Substitutions in a nanobody against a Lactobacillus helix-turn-helix protein

The surface our binder covers is mostly helical, a patch of hydrophobic side chains with polar and charged residues alongside. It belongs to the target, a helix-turn-helix domain-containing protein from Lactobacillus, and the binder is a nanobody. Every structure and every change in binding here is predicted by computation, and none is confirmed by measurement.

The target sequence, possibly one domain of the protein: MKIGQALKEERQKLGLTQEQMIKGIINKGHYSKIERGLESTSIDTLFRILLKHHIDISDFFNKVKDN

The starting nanobody: QVQLQESGGGLVQAGGSLRLSCAVSGSLSSYNLMGWYRQAPGKQREFVASILSSGYTFYRDSVKGRFTISRDNAKNTVYLQMNSLKPEDTAVYYCNAIEVISFDRGRFENYWGQGTQVTVSS

The predicted pose of the binder on its target:
């Protein structure tokens, strides 16, 4: 699974809007492109989003694993 | 290979302070995320604090304002300053390090120290 799709799934599981997911971290427009796989994100930005919402980093990366 | 060595634990009275240290082998800049977790007897290990290589910090709500995580890249050490300690802070404290190997492939390494005991008496 690609990082953008994994982020979208975690956001939907938490019942959050895109703006709620990334408030104070990045621009909503950039995040929308990241979810759609149109832009990459940095490790720093990804971890800030995951840690803000208490998403387990190991579980998240298990979804991203290359098949 | 990768070694995380905690120190600074001990017995302290409620309201007291301790400073935990986590010395890493090699370069601290190799790790994307450093953190502290704790585990009390019969409980699950819980997040306490973390710091990104960029300097952003994150805290468990119950320790905000009392605990401060920091890093010193020159000494390859991460610190947890614990102030206003309470009996409920009693636990074994573990240092944690995350190294991202392949970001797009979801490959990372997750390293743990052996832990240091913190005991807060009332």
């Amino acid at each position: 699974m690609k990082i953008g799709q994994a982020l979208k799934e975690e956001r939907q599981k938490l019942g959050l809007t895109q703006e709620q997911m990334i408030k104070g971290i990045i621009n909503k427009g950039h995040y929308s492109k990241i979810e759609r796989g149109l832009e990459s994100t940095s490790i720093d930005t990804l971890f800030r989003i995951l840690l803000k919402h208490h998403i387990d980093i190991s579980d998240f990366f298990n979804k991203v694993k290359d098949n | 290979q990768v070694q995380l060595q905690e120190s600074g634990g001990g017995l302290v009275q409620a309201g007291g302070s301790l400073r935990l240290s986590c010395a890493v082998s090699g370069s601290l800049s190799s790790y994307n995320l450093m953190g502290w977790y704790r585990q009390a007897p019969g409980k699950q290990r819980e997040f306490v604090a973390s710091i990104l290589s960029s300097g952003y910090t994150f805290y468990r709500d119950s320790v905000k304002g009392r605990f401060t995580i920091s890093r010193d890249n020159a000494k390859n050490t991460v610190y947890l300053q614990m102030n206003s300690l309470k009996p409920e802070d009693t636990a074994v404290y573990y240092c944690n390090a995350i190294e991202v190997i392949s970001f797009d492939r979801g490959r990372f390494e997750n390293y743990w120290g052996q832990g240091t005991q913190v005991t807060v008496s009332s």

Numbering is sequential along each chain, with no antibody scheme. At the start, the binder's CDR1 lies against target I43, F47 and L51. CDR2 shares F47 and L51 and hydrogen-bonds to target D44 and R48, while CDR3 spreads over a patch that includes target I3, I43, F47, I57 and F61. All substitutions are in the binder, and each mutant is built on the running best, initially this starting design.

1. With I98F+N110E, the complex is predicted to stay about as stable as before. In CDR3, the new F98 keeps the isoleucine's contact with target I57 but loses F47. E110 hydrogen-bonds to target S58, which the asparagine only grazes, while binder Y56 loses its hydrogen bond to target R48. These changes may cancel, and we keep the starting design.

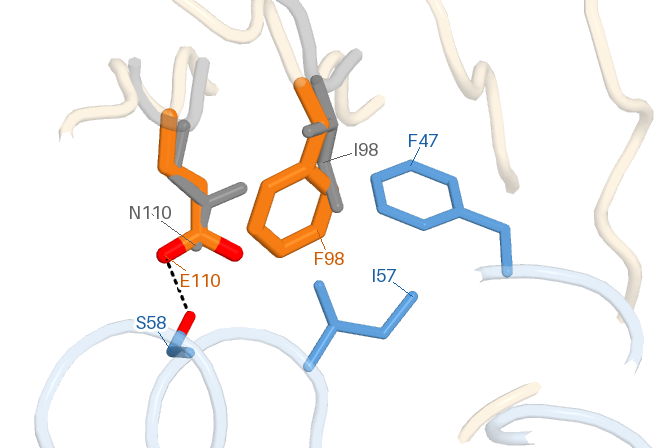
I98F+N110E beside target F47, I57 and S58, with old side chains in gray, new ones in orange and target residues in blue. In every panel, a dashed line is a polar contact in that particular model; the discussion ignores those that don't recur across predictions.

2. Put I98F+F108Y on the binder, and predicted affinity rises relative to the running best. This time F98 holds target F47 and I57 and also reaches S58 and F61. Y108, also in CDR3, keeps its ring against target S58 and F61 and adds packing and a hydrogen bond with N62. Binder N110 gains a hydrogen bond to target S58. Broader hydrophobic cover and the added hydroxyl may both help, but neither is isolated. This mutant becomes the running best.

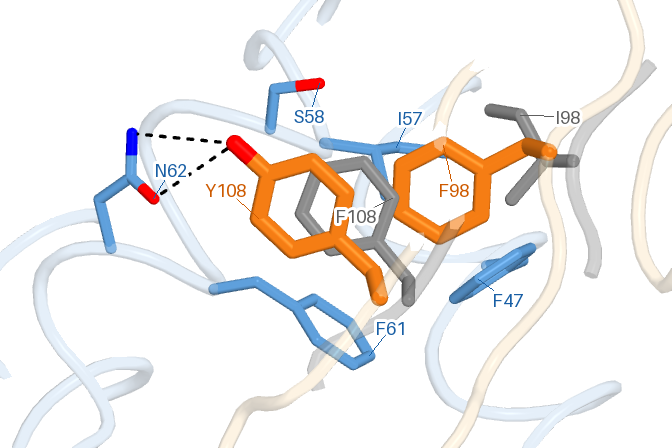
I98F+F108Y with target F47, I57, S58, F61 and N62.

3. Now we look at D104E, and the predicted call is essentially no effect on binding. The CDR3 aspartate only brushes target V64, and the longer glutamate brushes I3 and V64. Keeping the charge at so peripheral a position apparently matters little, and we retain D104.

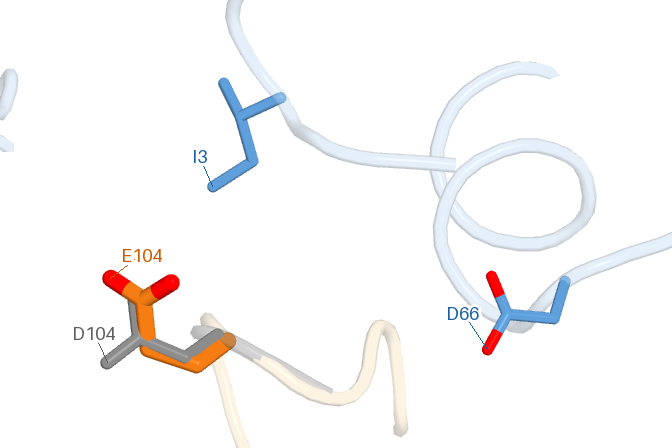
D104E with target I3 and D66.

4. In comparison to the running best, the binder carrying N32Y+F58M+F103W shows a large loss of predicted affinity. In CDR1, N32 rests on target I43 and F47, whereas tyrosine finds no stable contact. In CDR2, M58 keeps target L51 but loses R48, and in CDR3, W103 loses target T41 and S42. The larger rings may fit poorly, though any of the three substitutions could be responsible. None is kept.

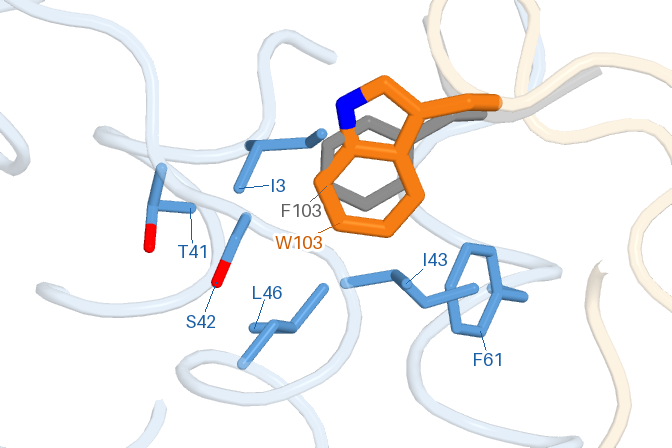
F103W with target I3, T41, S42, I43, L46 and F61.

5. With Y56K+F58Y, the modelled complex holds together much as before. In CDR2, Y56 packs and hydrogen-bonds with target R48, while lysine, which shares the arginine's positive charge, makes no lasting contact. Y58 keeps target L51 and loses R48. Those R48 contacts are apparently dispensable or compensated, perhaps by binder V100 regaining target F47. The running best stands.

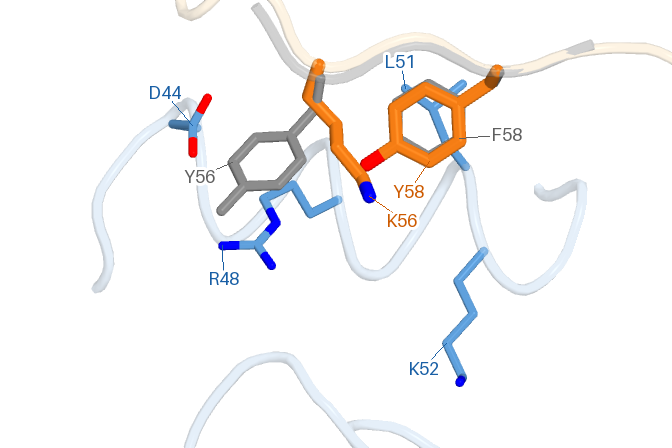
Y56K+F58Y with target D44, R48, L51 and K52.

6. Put S54D+F98K+R107A on the binder, and predicted affinity falls far below the running best. In CDR2, serine's hydrogen bond to target D44 gives way to two negative charges side by side. K98 keeps only target I57, losing F47, S58 and F61, and binder Y108 lets go of target N62. Position 107 skims target F61 either way. Repulsion and a charge on a hydrophobic patch are both plausible costs, and we discard the mutant.

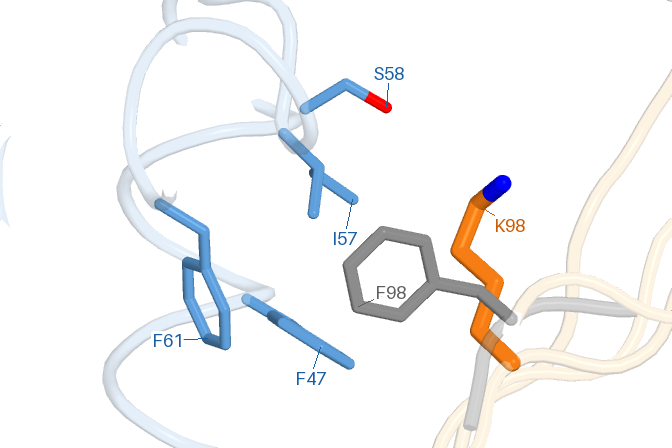
F98K with target F47, I57, S58 and F61.

7. We turn to N32L+V100L+R105E, where the predicted call is reduced binding. The leucines keep their predecessors' target partners, I43 and F47 for position 32, and I43 and F61 for position 100 in CDR3. E105 reverses a charge but only grazes target K65. Binder F103 loses target T41 and S42, yet the contacts offer no clear explanation. We keep none of these.

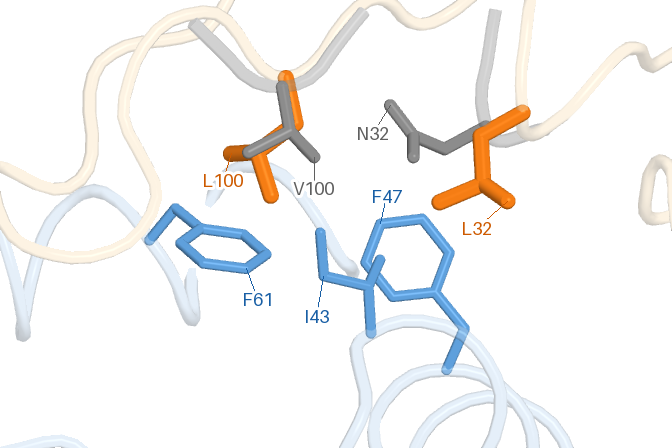
N32L+V100L with target I43, F47 and F61.

8. Compared with the running best, the binder carrying S50W shows a loss of computed affinity. The small CDR2 serine hardly reaches target L51, while tryptophan packs against it, and binder L52 and V100 gain contacts too. Those gains do not explain a loss, though so bulky a ring may strain its surroundings. S50 stays.

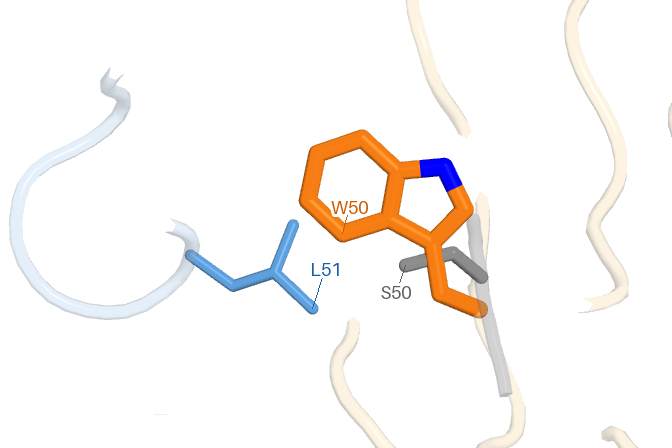
S50W with target L51.

9. Owing to S54D+Y56L+Y108F, the complex is predicted to weaken greatly. D54 again sits near the like charge of target D44, although it now forms a salt bridge with target R48. L56 and F108 preserve their packing but, lacking hydroxyls, lose the hydrogen bonds to target R48 and N62 respectively. The salt bridge seemingly cannot repay the combined cost, and the mutant is dropped.

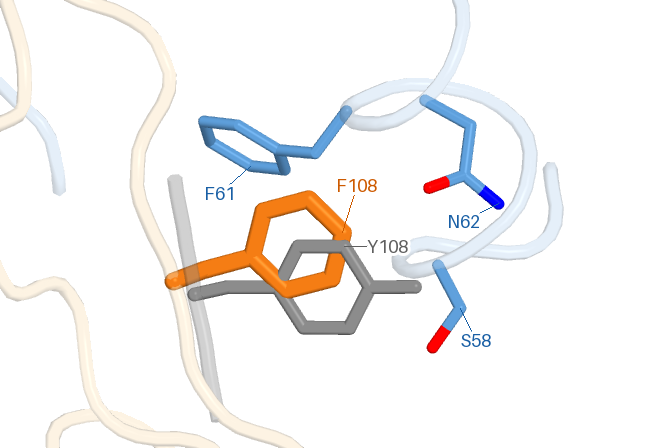
Y108F with target S58, F61 and N62.

10. Put V100F on the binder, and expected affinity drops far below the running best. The ring keeps valine's contacts with target I43 and F61 and adds F47. Around it, however, binder L33 loses target F47, F98 loses target F61, and F103 loses target T41. This single substitution probably crowds neighbours that already fit well, so we keep valine.

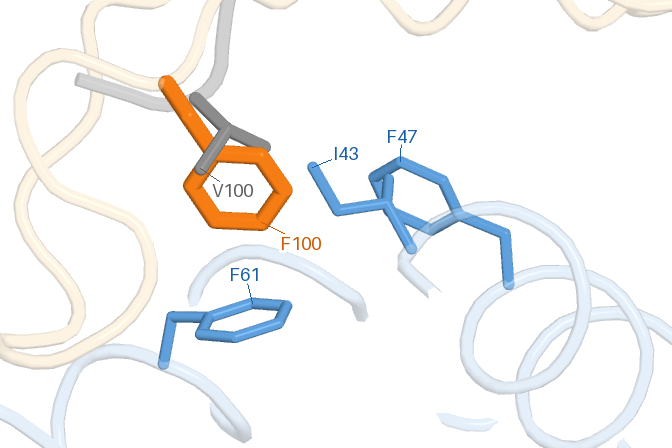
V100F with target I43, F47 and F61.

11. Next we look at F58S+G106N, and the prediction is weaker binding. Serine at binder position 58 still meets target L51 but lacks the ring's contact with R48. In CDR3, N106 settles against target V64, which glycine scarcely reaches, while binder V100 and F103 both lose target F61. Removing the ring or the glycine's flexibility could be the cause, and neither substitution goes forward.

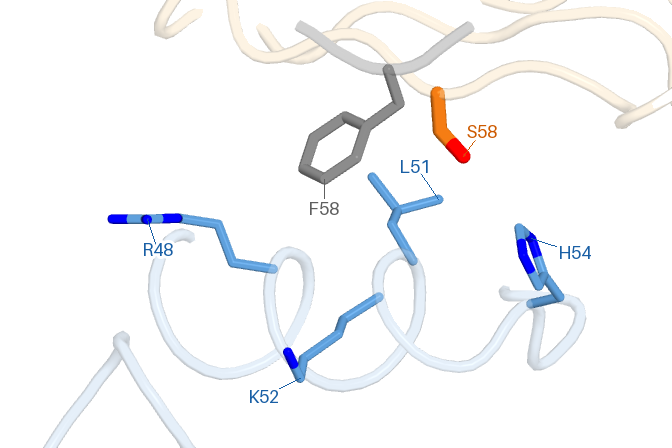
F58S with target R48, L51, K52 and H54.

12. In comparison to the running best, the binder carrying R105K shows no real change in predicted affinity. Both side chains are positive, and both only brush target V64 and K65 from CDR3. The exchange seems too mild and too peripheral to matter, and R105 remains.

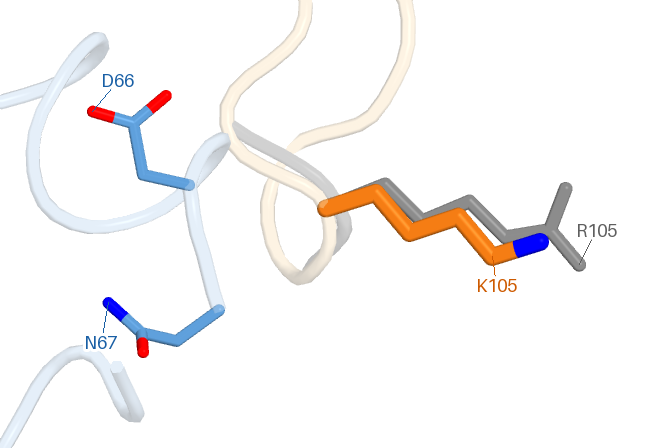
R105K with target D66 and N67.

13. Owing to N32Y+F58V, the modelled complex weakens. Y32 again gives up target I43 and F47, although its binder neighbour Y31 picks up I43. V58 holds target L51 but loses R48. This echoes mutant 4, suggesting trouble with a ring at 32, the lack of one at 58, or both. We set it aside.

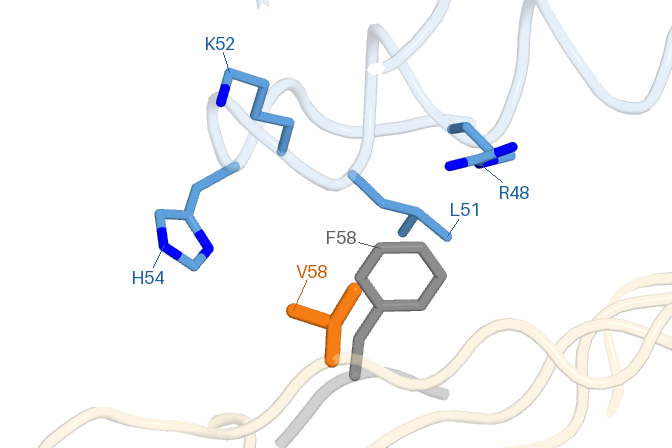
F58V with target R48, L51, K52 and H54.

14. Put F103L on the binder, and predicted affinity increases over the running best. Leucine keeps target I3, L46 and F61 and gives up T41, S42 and I43, while binder V100 regains target F47. The substitution stands alone, so it earns the credit despite touching less. A smaller, more flexible hydrophobic side chain may let CDR3 sit more comfortably. This is our new running best.

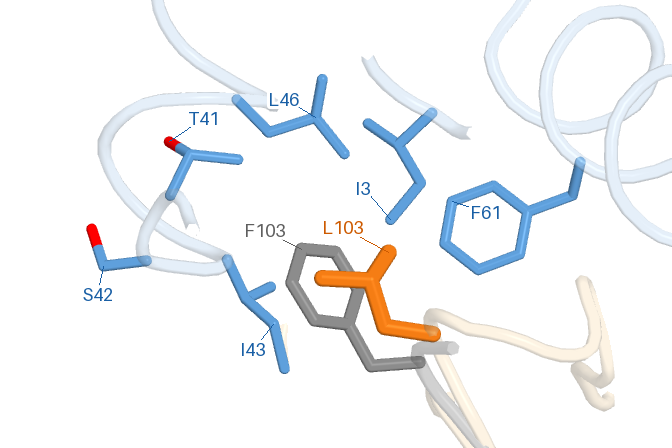
F103L with target I3, T41, S42, I43, L46 and F61.

15. Consider N32W+S54Y, for which the predicted call is reduced binding. Tryptophan at 32, like tyrosine, loses hold of target I43 and F47. Y54 trades serine's hydrogen bond with target D44 for a glancing touch. These rings apparently cannot reproduce what the small polar residues do, and both are left behind.

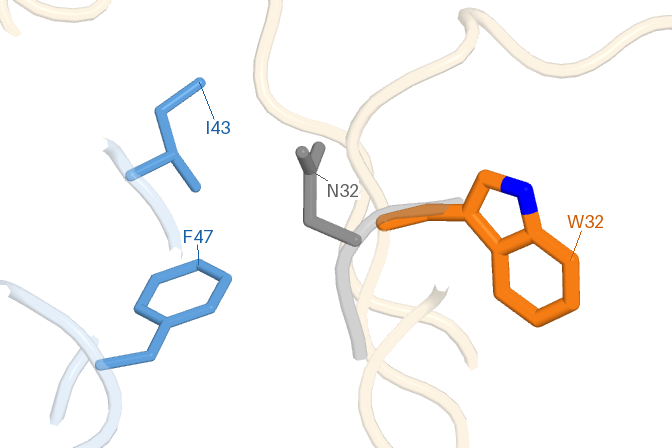
N32W with target I43 and F47.

16. Compared with the running best, the binder carrying L52I+S54Q+Y56F shows about the same computed affinity. In CDR2, I52 keeps target F47 and adds D44 and R48. Q54 packs against target D44 with a backbone hydrogen bond, and binder S53 bonds to D44 too. Meanwhile F56 stays against target R48 without the hydrogen bond, and binder L33 loses target L51. The trade looks even, and the running best is unchanged.

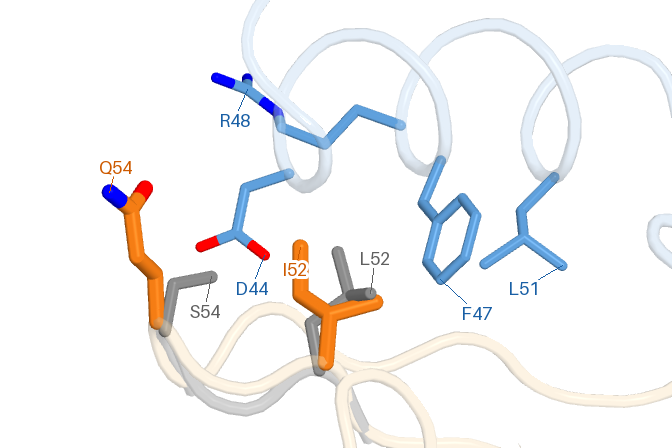
L52I+S54Q with target D44, F47, R48 and L51.

17. Owing to F58Y+S102T+R107E, the complex is predicted to strengthen. Y58 rests on target L51 just as phenylalanine does. In CDR3, position 102 has no steady partner before or after, 107 still skims target F61, and L103 loses target L46. The contacts do not explain the gain, though loop shape or longer-range electrostatics might. All three substitutions enter the running best.

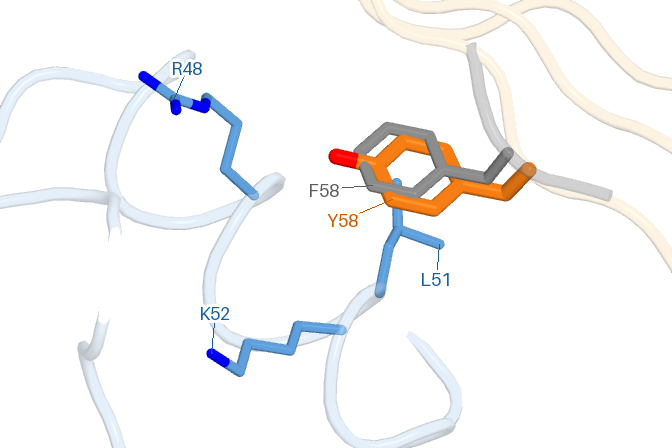
F58Y with target R48, L51 and K52.

18. Put Y58F+L103F on the binder, and predicted affinity decreases relative to the running best. The restored F58 adds target R48 to its contact with L51, and F103 adds target T41, S42 and L46. Wider contact again fails to help, consistent with the preference for leucine in mutant 14, although the lost hydroxyl at 58 may contribute. We keep Y58 and L103.

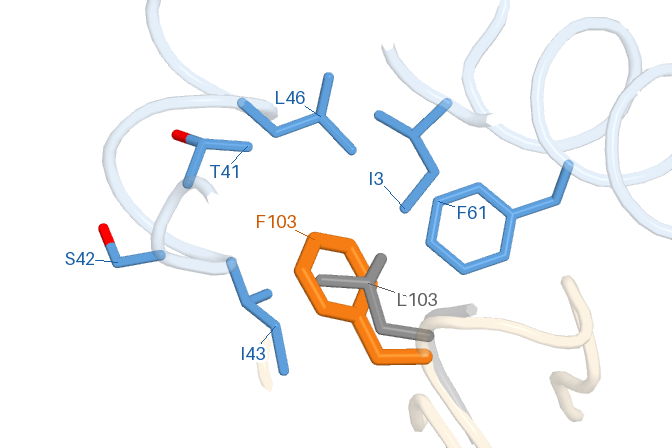
L103F with target I3, T41, S42, I43, L46 and F61.

The best design overall is mutant 17, which differs from the start by F58Y+I98F+S102T+F103L+R107E+F108Y. It is predicted to bind far better than the starting nanobody, and its interface is modelled with confidence.

Its sequence: QVQLQESGGGLVQAGGSLRLSCAVSGSLSSYNLMGWYRQAPGKQREFVASILSSGYTYYRDSVKGRFTISRDNAKNTVYLQMNSLKPEDTAVYYCNAFEVITLDRGEYENYWGQGTQVTVSS

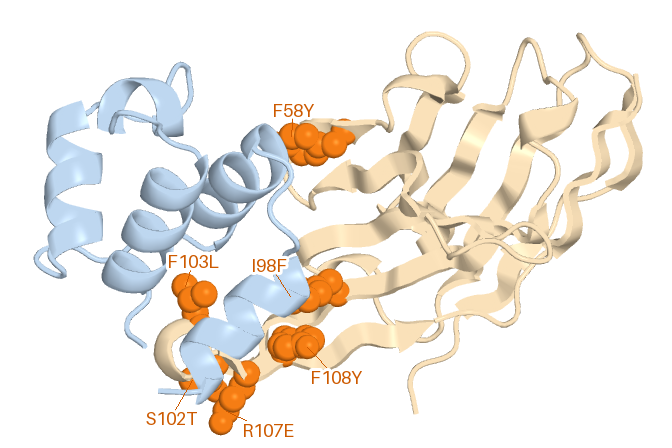
The whole final complex, with the target in pale blue, the binder in pale orange and the side chains that differ from the start as orange spheres.

So what does this target want from a binder? The predictions favor well-fitted hydrophobic cover over target I3, I43, F47, I57 and F61. CDR3 supplies it with an aromatic ring at 98, a compact valine at 100, and leucine in preference to phenylalanine at 103. Binder N32 rests on target I43 and F47, binder L33 and L52 cover target F47 and L51, and an aromatic residue at binder position 58 also meets L51.

Around that core, the favored design places hydrogen-bonding side chains: binder S54 to target D44, Y56 to target R48, Y108 to target N62, and N110 to target S58. The bond to R48 appears negotiable, and conservative exchanges at binder positions 104 and 105 make little predicted difference.

The predictions argue most directly against phenylalanine at binder position 100 and tryptophan at 50. With less certainty, because these come only in combinations, they also discourage a large ring at 32, a negative charge at 54, lysine at 98 and losing the ring at 58. On this surface, they favor a side chain that fits among its neighbours over one that simply touches more of the target.